# Nanobody design against TsaE

A glutamate on a short helix is the landmark of this site on TsaE, a tRNA threonylcarbamoyladenosine biosynthesis protein from Alphaproteobacteria. Around it lie acidic loops and a set of strands. All structures and outcomes described here are computed predictions, and none has been checked at the bench.

Target sequence: MMLENLAATEALAARLAALARPGDAILLSGELGAGKSAFARAFLRAAAGDPALEVPSPTFTLVQSYALPGGGQVHHLDLYRLGDASELAELGFEELAQDIMLIEWPERMDETPPGALRLQLSILDDDRREARLDGWEGRL

Starting nanobody (VHH): EVQLVESGGGVVQPGGSLRLSCVASRIPVSRLAVAWYRQTPGNQRDWLATIFSGGNINYADSVKGRFTVSRDNAKNTVYLQMNSLRPEDTALYYCRDMFDGYWGQGTLVTVSS

The predicted pose of the binder on its target:
């Protein structure tokens, strides 16, 4: 799908946040400048119900977690610095996977969560982006 | 159902070079995000690099400066150019579409003196 501008990226993120349920994962990939940070911020703000939520990058911490209004959590993972799959186990990945996960750098995973939504953002021009989505058939 | 097939592996001496090929079928490679991985026995596959549909490339720190990814859309192929090879680069090498969980047979690279 085409995203006309930043607001369209943010609207897609909010829509996907509304569809996400405990046990779901979104695997977010894309080139630098494709809008991944804007997507992640809008997703987490929508999921947490807090438009002013600060969303620091979890590049060094690997995981940042946020409370949902009705209970439960959403976890923001950035796997760029992941050494190997044993580090996922040490983070308690199996328990994180019971909640909603937004995962950046899914390339670092040998095996990805079953039924995850795969989202790729690509640059079309200065203002426009392309979103490719695979998964969550029938929910979108 | 994108199929990606790896080839070009072989035996080289330390300091040598080798170019691997990843040939796509059924979908133009220019529409894919293609990632290269390698695997040593007893370990999970390590990510090396990804070329995105727009042509930008992300590299793992471990291979940056020694490995280069390129794409030839006319041949529907992504290449991995490996230079300054070391014995620790010995592995089975794979390419994968980021939207597909499929792993091919891989192509073996052996670096030995």

Numbering runs sequentially along each chain and follows no antibody scheme. The landmark glutamate is the target's E107. From the binder's framework, Y37 hydrogen-bonds to its backbone, W47 rests against target W105, E107 and R108, and R45 forms a salt bridge with target D110. CDR2 meets the target's G30–E31 loop, while CDR3 reaches the strands carrying Q120 and R132. Each variant is made from the running best and compared with it, beginning with the starting nanobody.

## Variant 1: T50K + F99L

With T50K + F99L, the modelled interaction gets much weaker. In the starting binder, T50 in CDR2 only grazes target E107, whereas F99 in CDR3 lies across target Q120, R132, L133 and D134. The variant cannot be placed reliably. Leucine may cover the strands less well than a flat ring, or lysine may crowd the interface, but the effects are not separated.

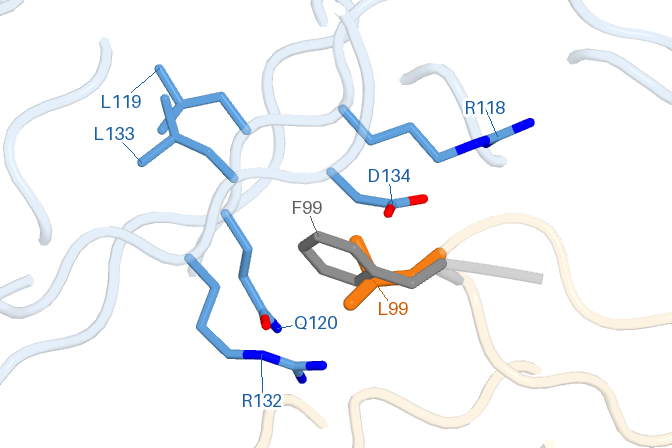
F99L laid onto the earlier pose, with the old side chain gray, the new one orange, and target residues including Q120 and R132 blue. Each close-up shows one of several predicted models, with close polar atoms joined by dashes; only those that persist from model to model count as bonds in the text.

## Variant 2: G54E

G54E makes the modelled interaction much weaker. This CDR2 glycine sits at the edge of target E31, and no dependable complex emerges once it is replaced. A likely reason is that glutamate adds bulk and negative charge beside an acidic residue.

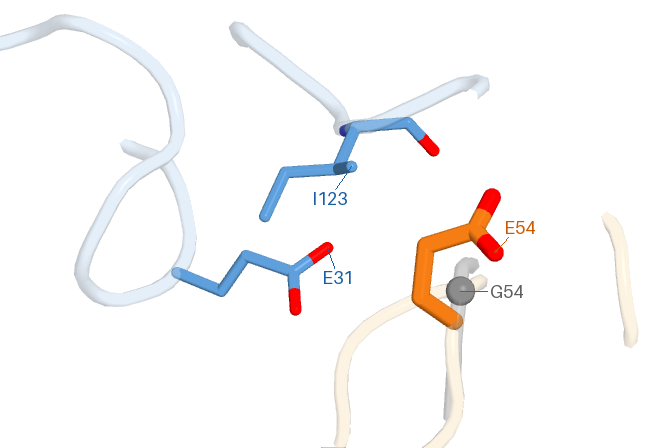
G54E beside target E31 and I123.

## Variant 3: F52K

The modelled interaction gets weaker with F52K. The binder's F52 ring, in CDR2, rests on target G30 and E31, while the lysine variant's placement is uncertain. A positive charge might seem suited to E31, but glycine leaves the backbone exposed, and a flat ring probably covers it better.

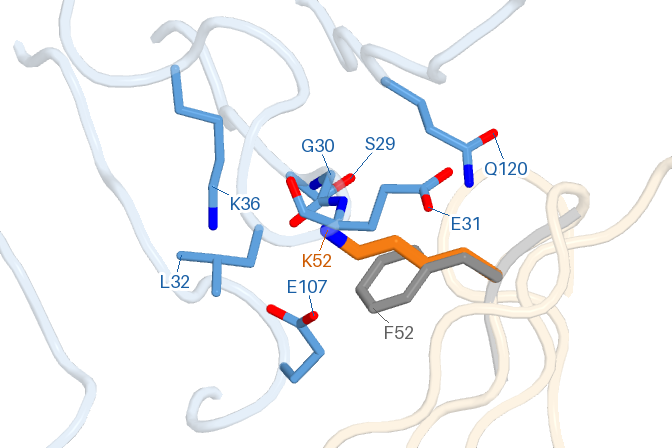
F52K laid onto the earlier pose, near target G30, E31 and E107.

## Variant 4: F99G

F99G leaves the modelled interaction much weaker. It removes the whole side chain that spans target Q120 and R132 through D134, and the binder finds no convincing position. This single change suggests that the ring is an anchor, although glycine may also loosen CDR3.

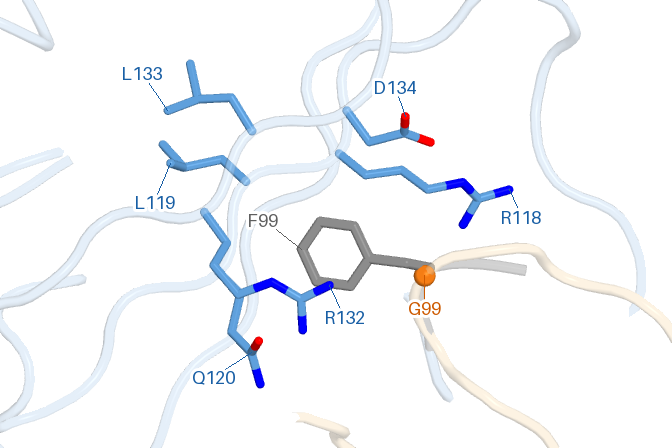
F99G laid onto the earlier pose, facing target Q120, R132, L133 and D134.

## Variant 5: R31F + A33I

R31F + A33I weakens the modelled interaction. Both CDR1 residues start with marginal contacts, R31 with target R132 and A33 with target Q120. Bulky hydrophobic groups may suit this polar surface poorly, but there is no trustworthy structure, and neither change is isolated.

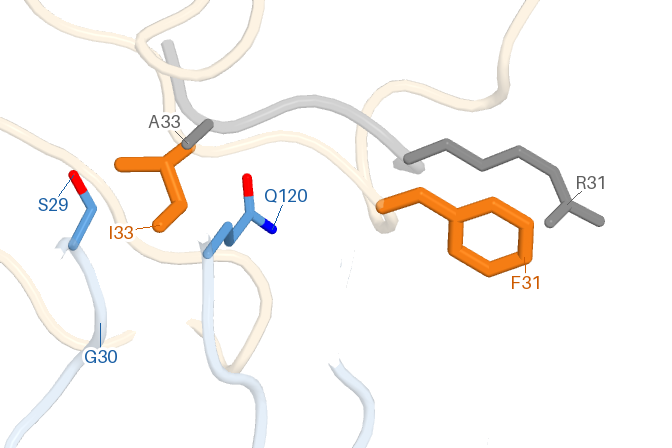
R31F + A33I with target S29, G30 and Q120.

## Variant 6: L32P

After L32P, the modelled interaction is weaker. The binder's L32 only brushes target R132, and the variant has no reliable placement, so contacts explain little. Proline restricts the backbone and may distort CDR1.

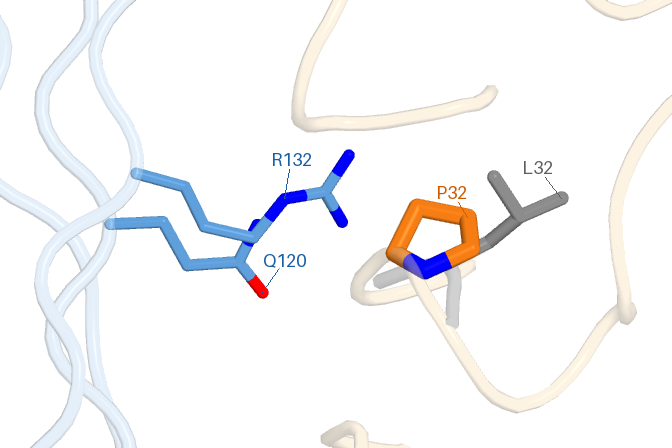
L32P near target Q120 and R132.

## Variant 7: Y59M

Y59M leaves the modelled interaction about the same. The CDR2 tyrosine hardly reaches target Y80, and methionine makes no lasting contact, as fits a peripheral position. The starting nanobody remains the running best.

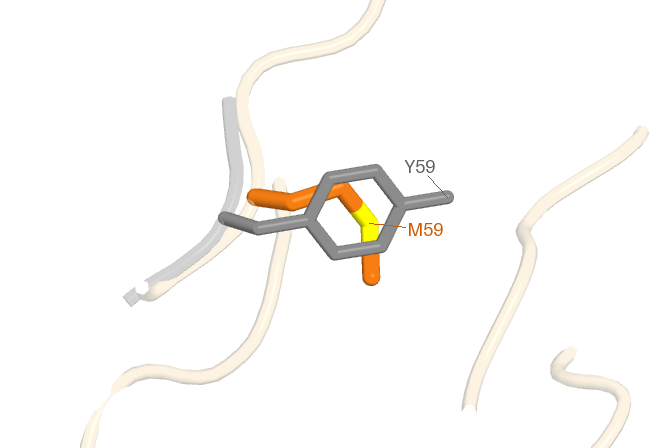
Y59M, with no target residue close enough to draw.

## Variant 8: A33D

With A33D, the modelled interaction gets much stronger. Where alanine only skims target Q120, aspartate settles against it, and the backbone of binder G54 gains a hydrogen bond to target E31. A short polar side chain appears to fill the space beside the glutamine and may help seat CDR2 as well. A33D is carried forward.

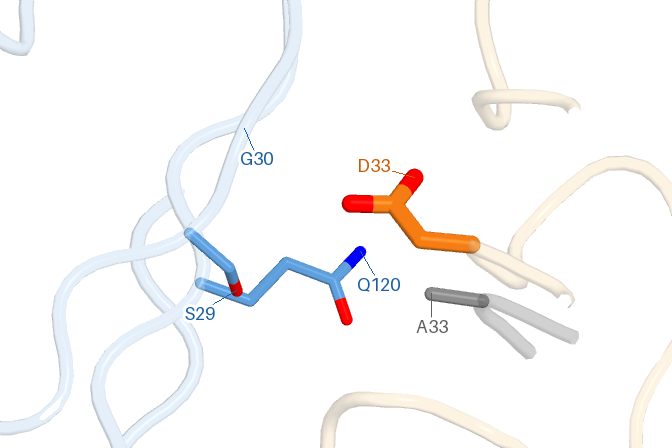
A33D with target S29, G30 and Q120.

## Variant 9: D33L + F52R

D33L + F52R makes the modelled interaction much weaker. The pair replaces both the aspartate against target Q120 and the ring over target G30 and E31, leaving no well-defined complex. Either a greasy leucine at a polar spot or a flexible arginine in place of the ring could be responsible.

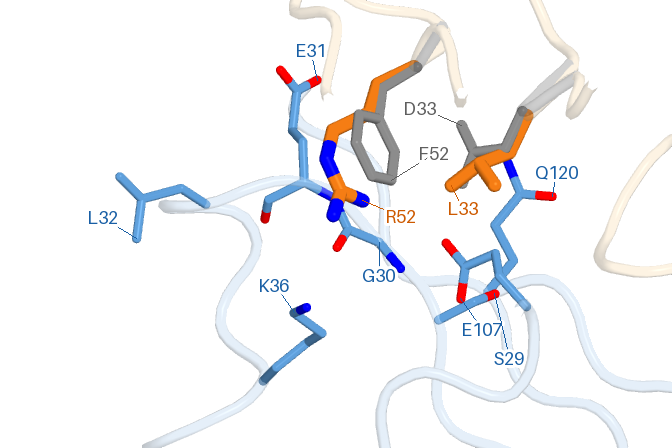
D33L + F52R laid onto the earlier pose, near target G30, E31 and Q120.

## Variant 10: D33E

The modelled interaction becomes much weaker with D33E. Aspartate fits against target Q120, whereas glutamate, one methylene longer, hydrogen-bonds to target S29 and brings its charge close to target E107. Binder R96 also ends up near the like-charged target R118. These repulsions plausibly outweigh the new bond, so reach seems to matter as much as charge.

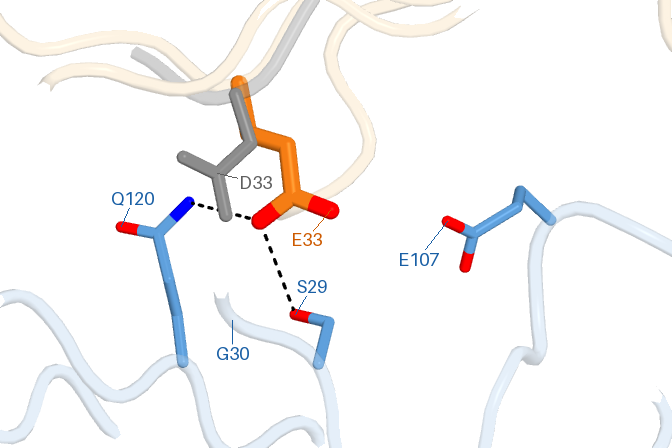
D33E among target S29, G30, E107 and Q120.

## Variant 11: F52Y

F52Y strengthens the modelled interaction. Tyrosine keeps the ring on target G30 and E31 and adds a hydrogen bond to target E107. Elsewhere, binder F99 gains contact with target R118. The hydroxyl seems to supply a polar partner at no cost to packing. The running best now carries A33D + F52Y.

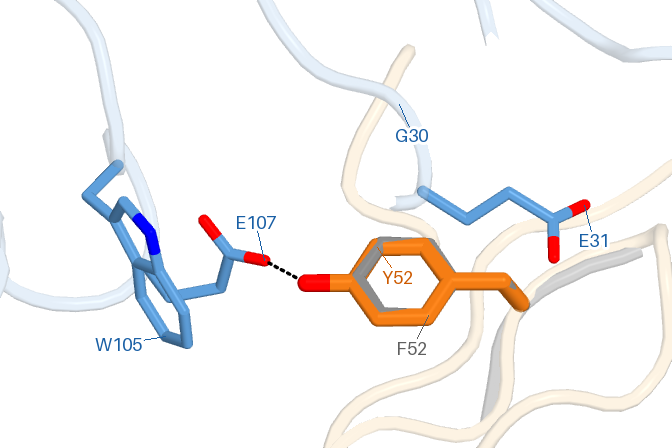
F52Y with target G30, E31, W105 and E107.

## Variant 12: M98E + F99E

M98E + F99E gives a much weaker modelled interaction. In the running best, M98 leans on target P106 and E107, and F99 covers the strands, including target D134. The variant cannot be positioned with confidence. Both changes probably trade nonpolar packing for repulsion from target acids, in unknown shares.

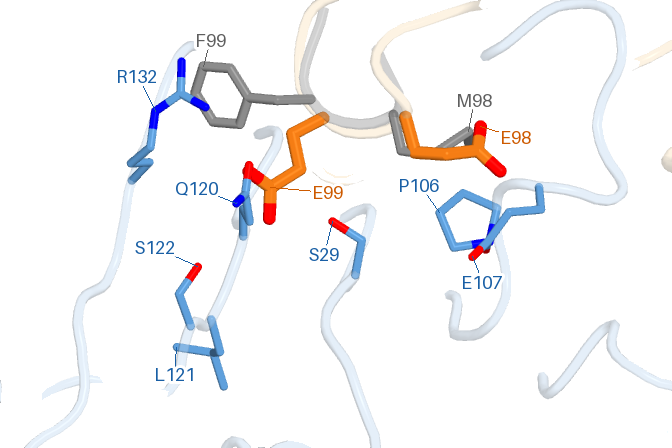
M98E + F99E laid onto the earlier pose, near target P106, E107, Q120 and R132.

## Variant 13: Y52A + N56D

With Y52A + N56D, the modelled interaction gets much weaker. Alanine still touches target E31 but loses the tyrosine's contacts with G30 and E107. Also in CDR2, N56 gives up its hydrogen bond to target E31, and aspartate puts a like charge against that residue. Binder D33 gains a hydrogen bond to target Q120, but those from binder R31 and S53 to target Q120 and S122, respectively, disappear. The disturbance thus extends beyond the changed positions.

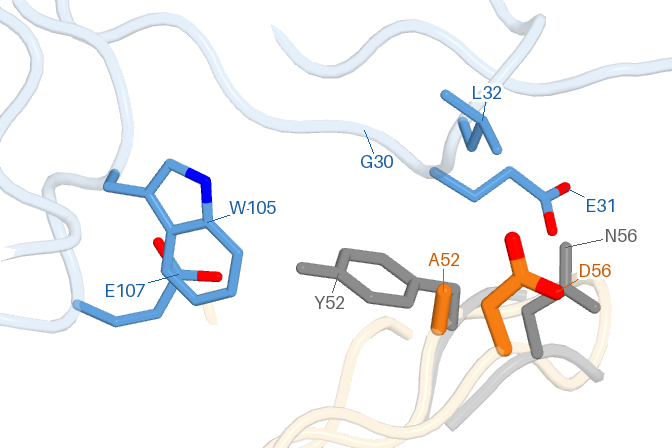
Y52A + N56D near target G30, E31 and E107.

## Variant 14: G54N + M98R

G54N + M98R greatly weakens the modelled interaction. Beforehand, the binder's G54 backbone bonds to target E31, and M98 sits against target P106 and E107. Afterwards, no arrangement is dependable. The CDR2 turn may need glycine's flexibility, or arginine may fit poorly against the helix despite its complementary charge.

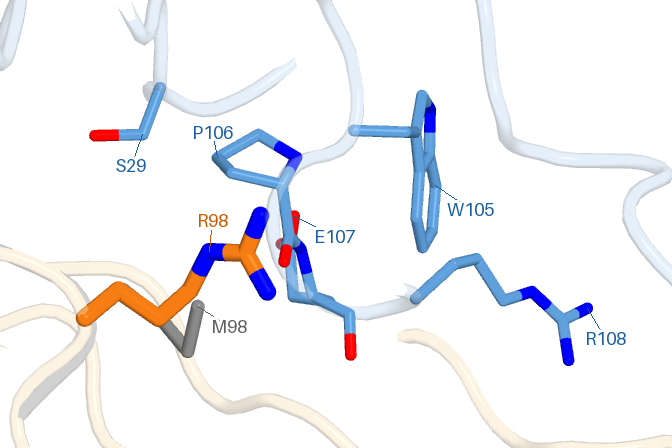
M98R laid onto the earlier pose, beside target P106, E107 and R108.

## Variant 15: N56D

N56D alone leaves the modelled interaction essentially unchanged. The hydrogen bond to target E31 gives way to a close pair of negative charges, so the contacts do not explain this tolerance. The result points to Y52A as the likelier cause of the loss in variant 13. The running best keeps N56.

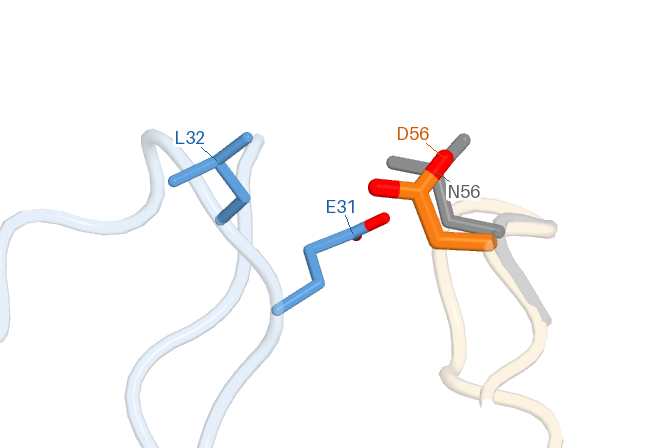
N56D beside target E31 and L32.

## Variant 16: R31K + Y52D

The modelled interaction is much weaker with R31K + Y52D. Lysine keeps the backbone hydrogen bond to target Q120 but lacks arginine's salt bridge with target E130 and its closeness to R132. Aspartate at 52 retains only the contact with target E31. Binder D33 shifts from target Q120 to the G30 backbone, and binder S53 and N56 lose their hydrogen bonds. Removal of the ring is a plausible cause, though it is not isolated here.

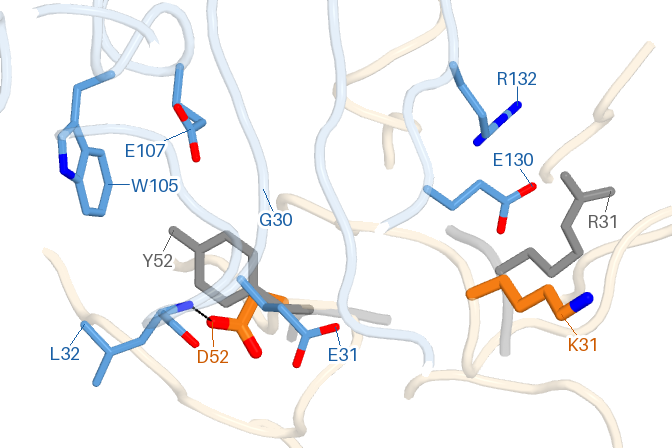
R31K + Y52D with target E31, E107, E130 and R132.

## Variant 17: Y52F + R96G

Y52F + R96G makes the modelled interaction much weaker. It removes the hydroxyl that bonds to target E107 and the CDR3 arginine that bonds to the backbone of target M109, and the binder's position becomes uncertain. Since earlier designs accommodate F52, R96G probably adds to the loss, but it is not tried alone.

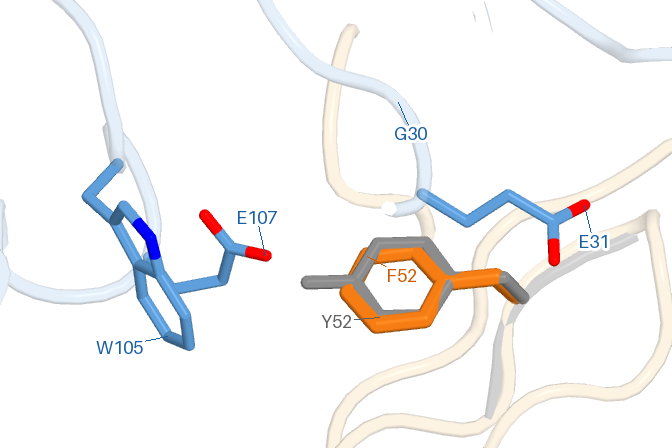
Y52F laid onto the earlier pose, with target G30, E31, W105 and E107.

## Variant 18: R31K + M98V

With R31K + M98V, the modelled interaction gets much stronger. Here lysine keeps both the backbone bond to target Q120 and the salt bridge with E130, while avoiding arginine's close approach to target R132. Valine stays against target E107 but no longer reaches P106. Binder D97 gains a salt bridge with target R132, and binder F99 extends onto target L119. Reduced repulsion and a more compact residue in CDR3 may both help, though neither change can be credited alone. Both are kept.

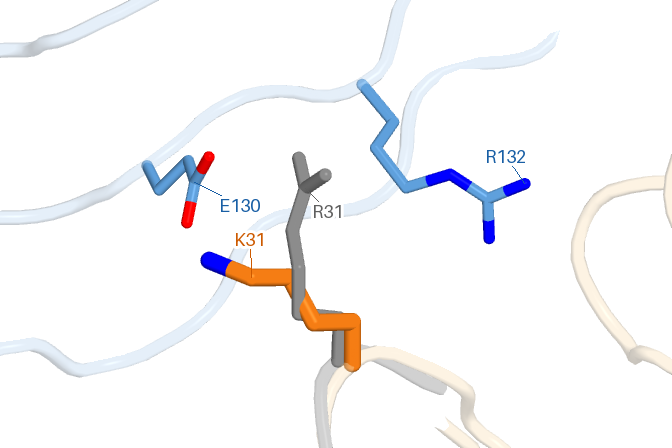
R31K with target E130 and R132.

## The final design

The overall best is variant 18, which carries R31K + A33D + F52Y + M98V. Its modelled interaction is much stronger than the starting nanobody's, and its interface is predicted with confidence.

Final sequence: EVQLVESGGGVVQPGGSLRLSCVASRIPVSKLDVAWYRQTPGNQRDWLATIYSGGNINYADSVKGRFTVSRDNAKNTVYLQMNSLRPEDTALYYCRDVFDGYWGQGTLVTVSS

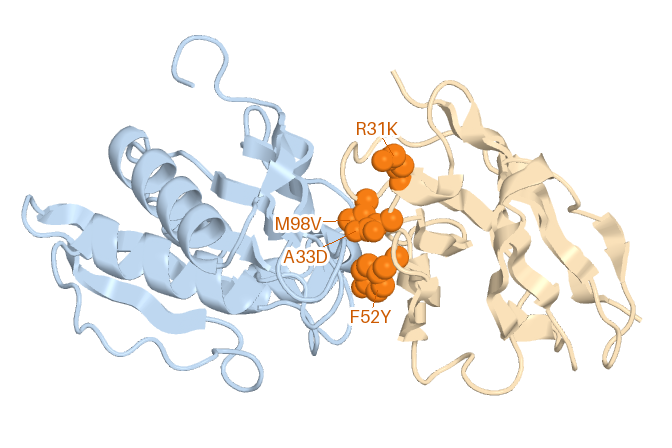
The final complex, with the target pale blue, the binder pale orange and the side chains that differ from the start as orange spheres.

## What this target wants from a binder

The predictions favor two aromatic anchors on the binder: phenylalanine at 99 across the target's strands, and tyrosine at 52, covering the G30–E31 loop and bonding to target E107. They also favor a short aspartate at 33 against target Q120. Lysine at 31, paired with target E130, and a compact valine at 98 are favored as a combination.

Around these, the final model retains binder Y37 and W47 at the E107 helix, and Q44, R45, R96 and W103 around target D110. Glycine is the safest choice at binder position 54, while 56 and 59 tolerate the replacements tried.

The models argue against removing either ring, placing a longer acid or a bulky hydrophobe at 33, introducing proline at 32, or adding charge at 98, although some of that evidence comes from paired changes. Although the site is acidic, no variant that adds a positive side chain improves the predicted interaction, which suggests that charge helps only where shape and reach also fit.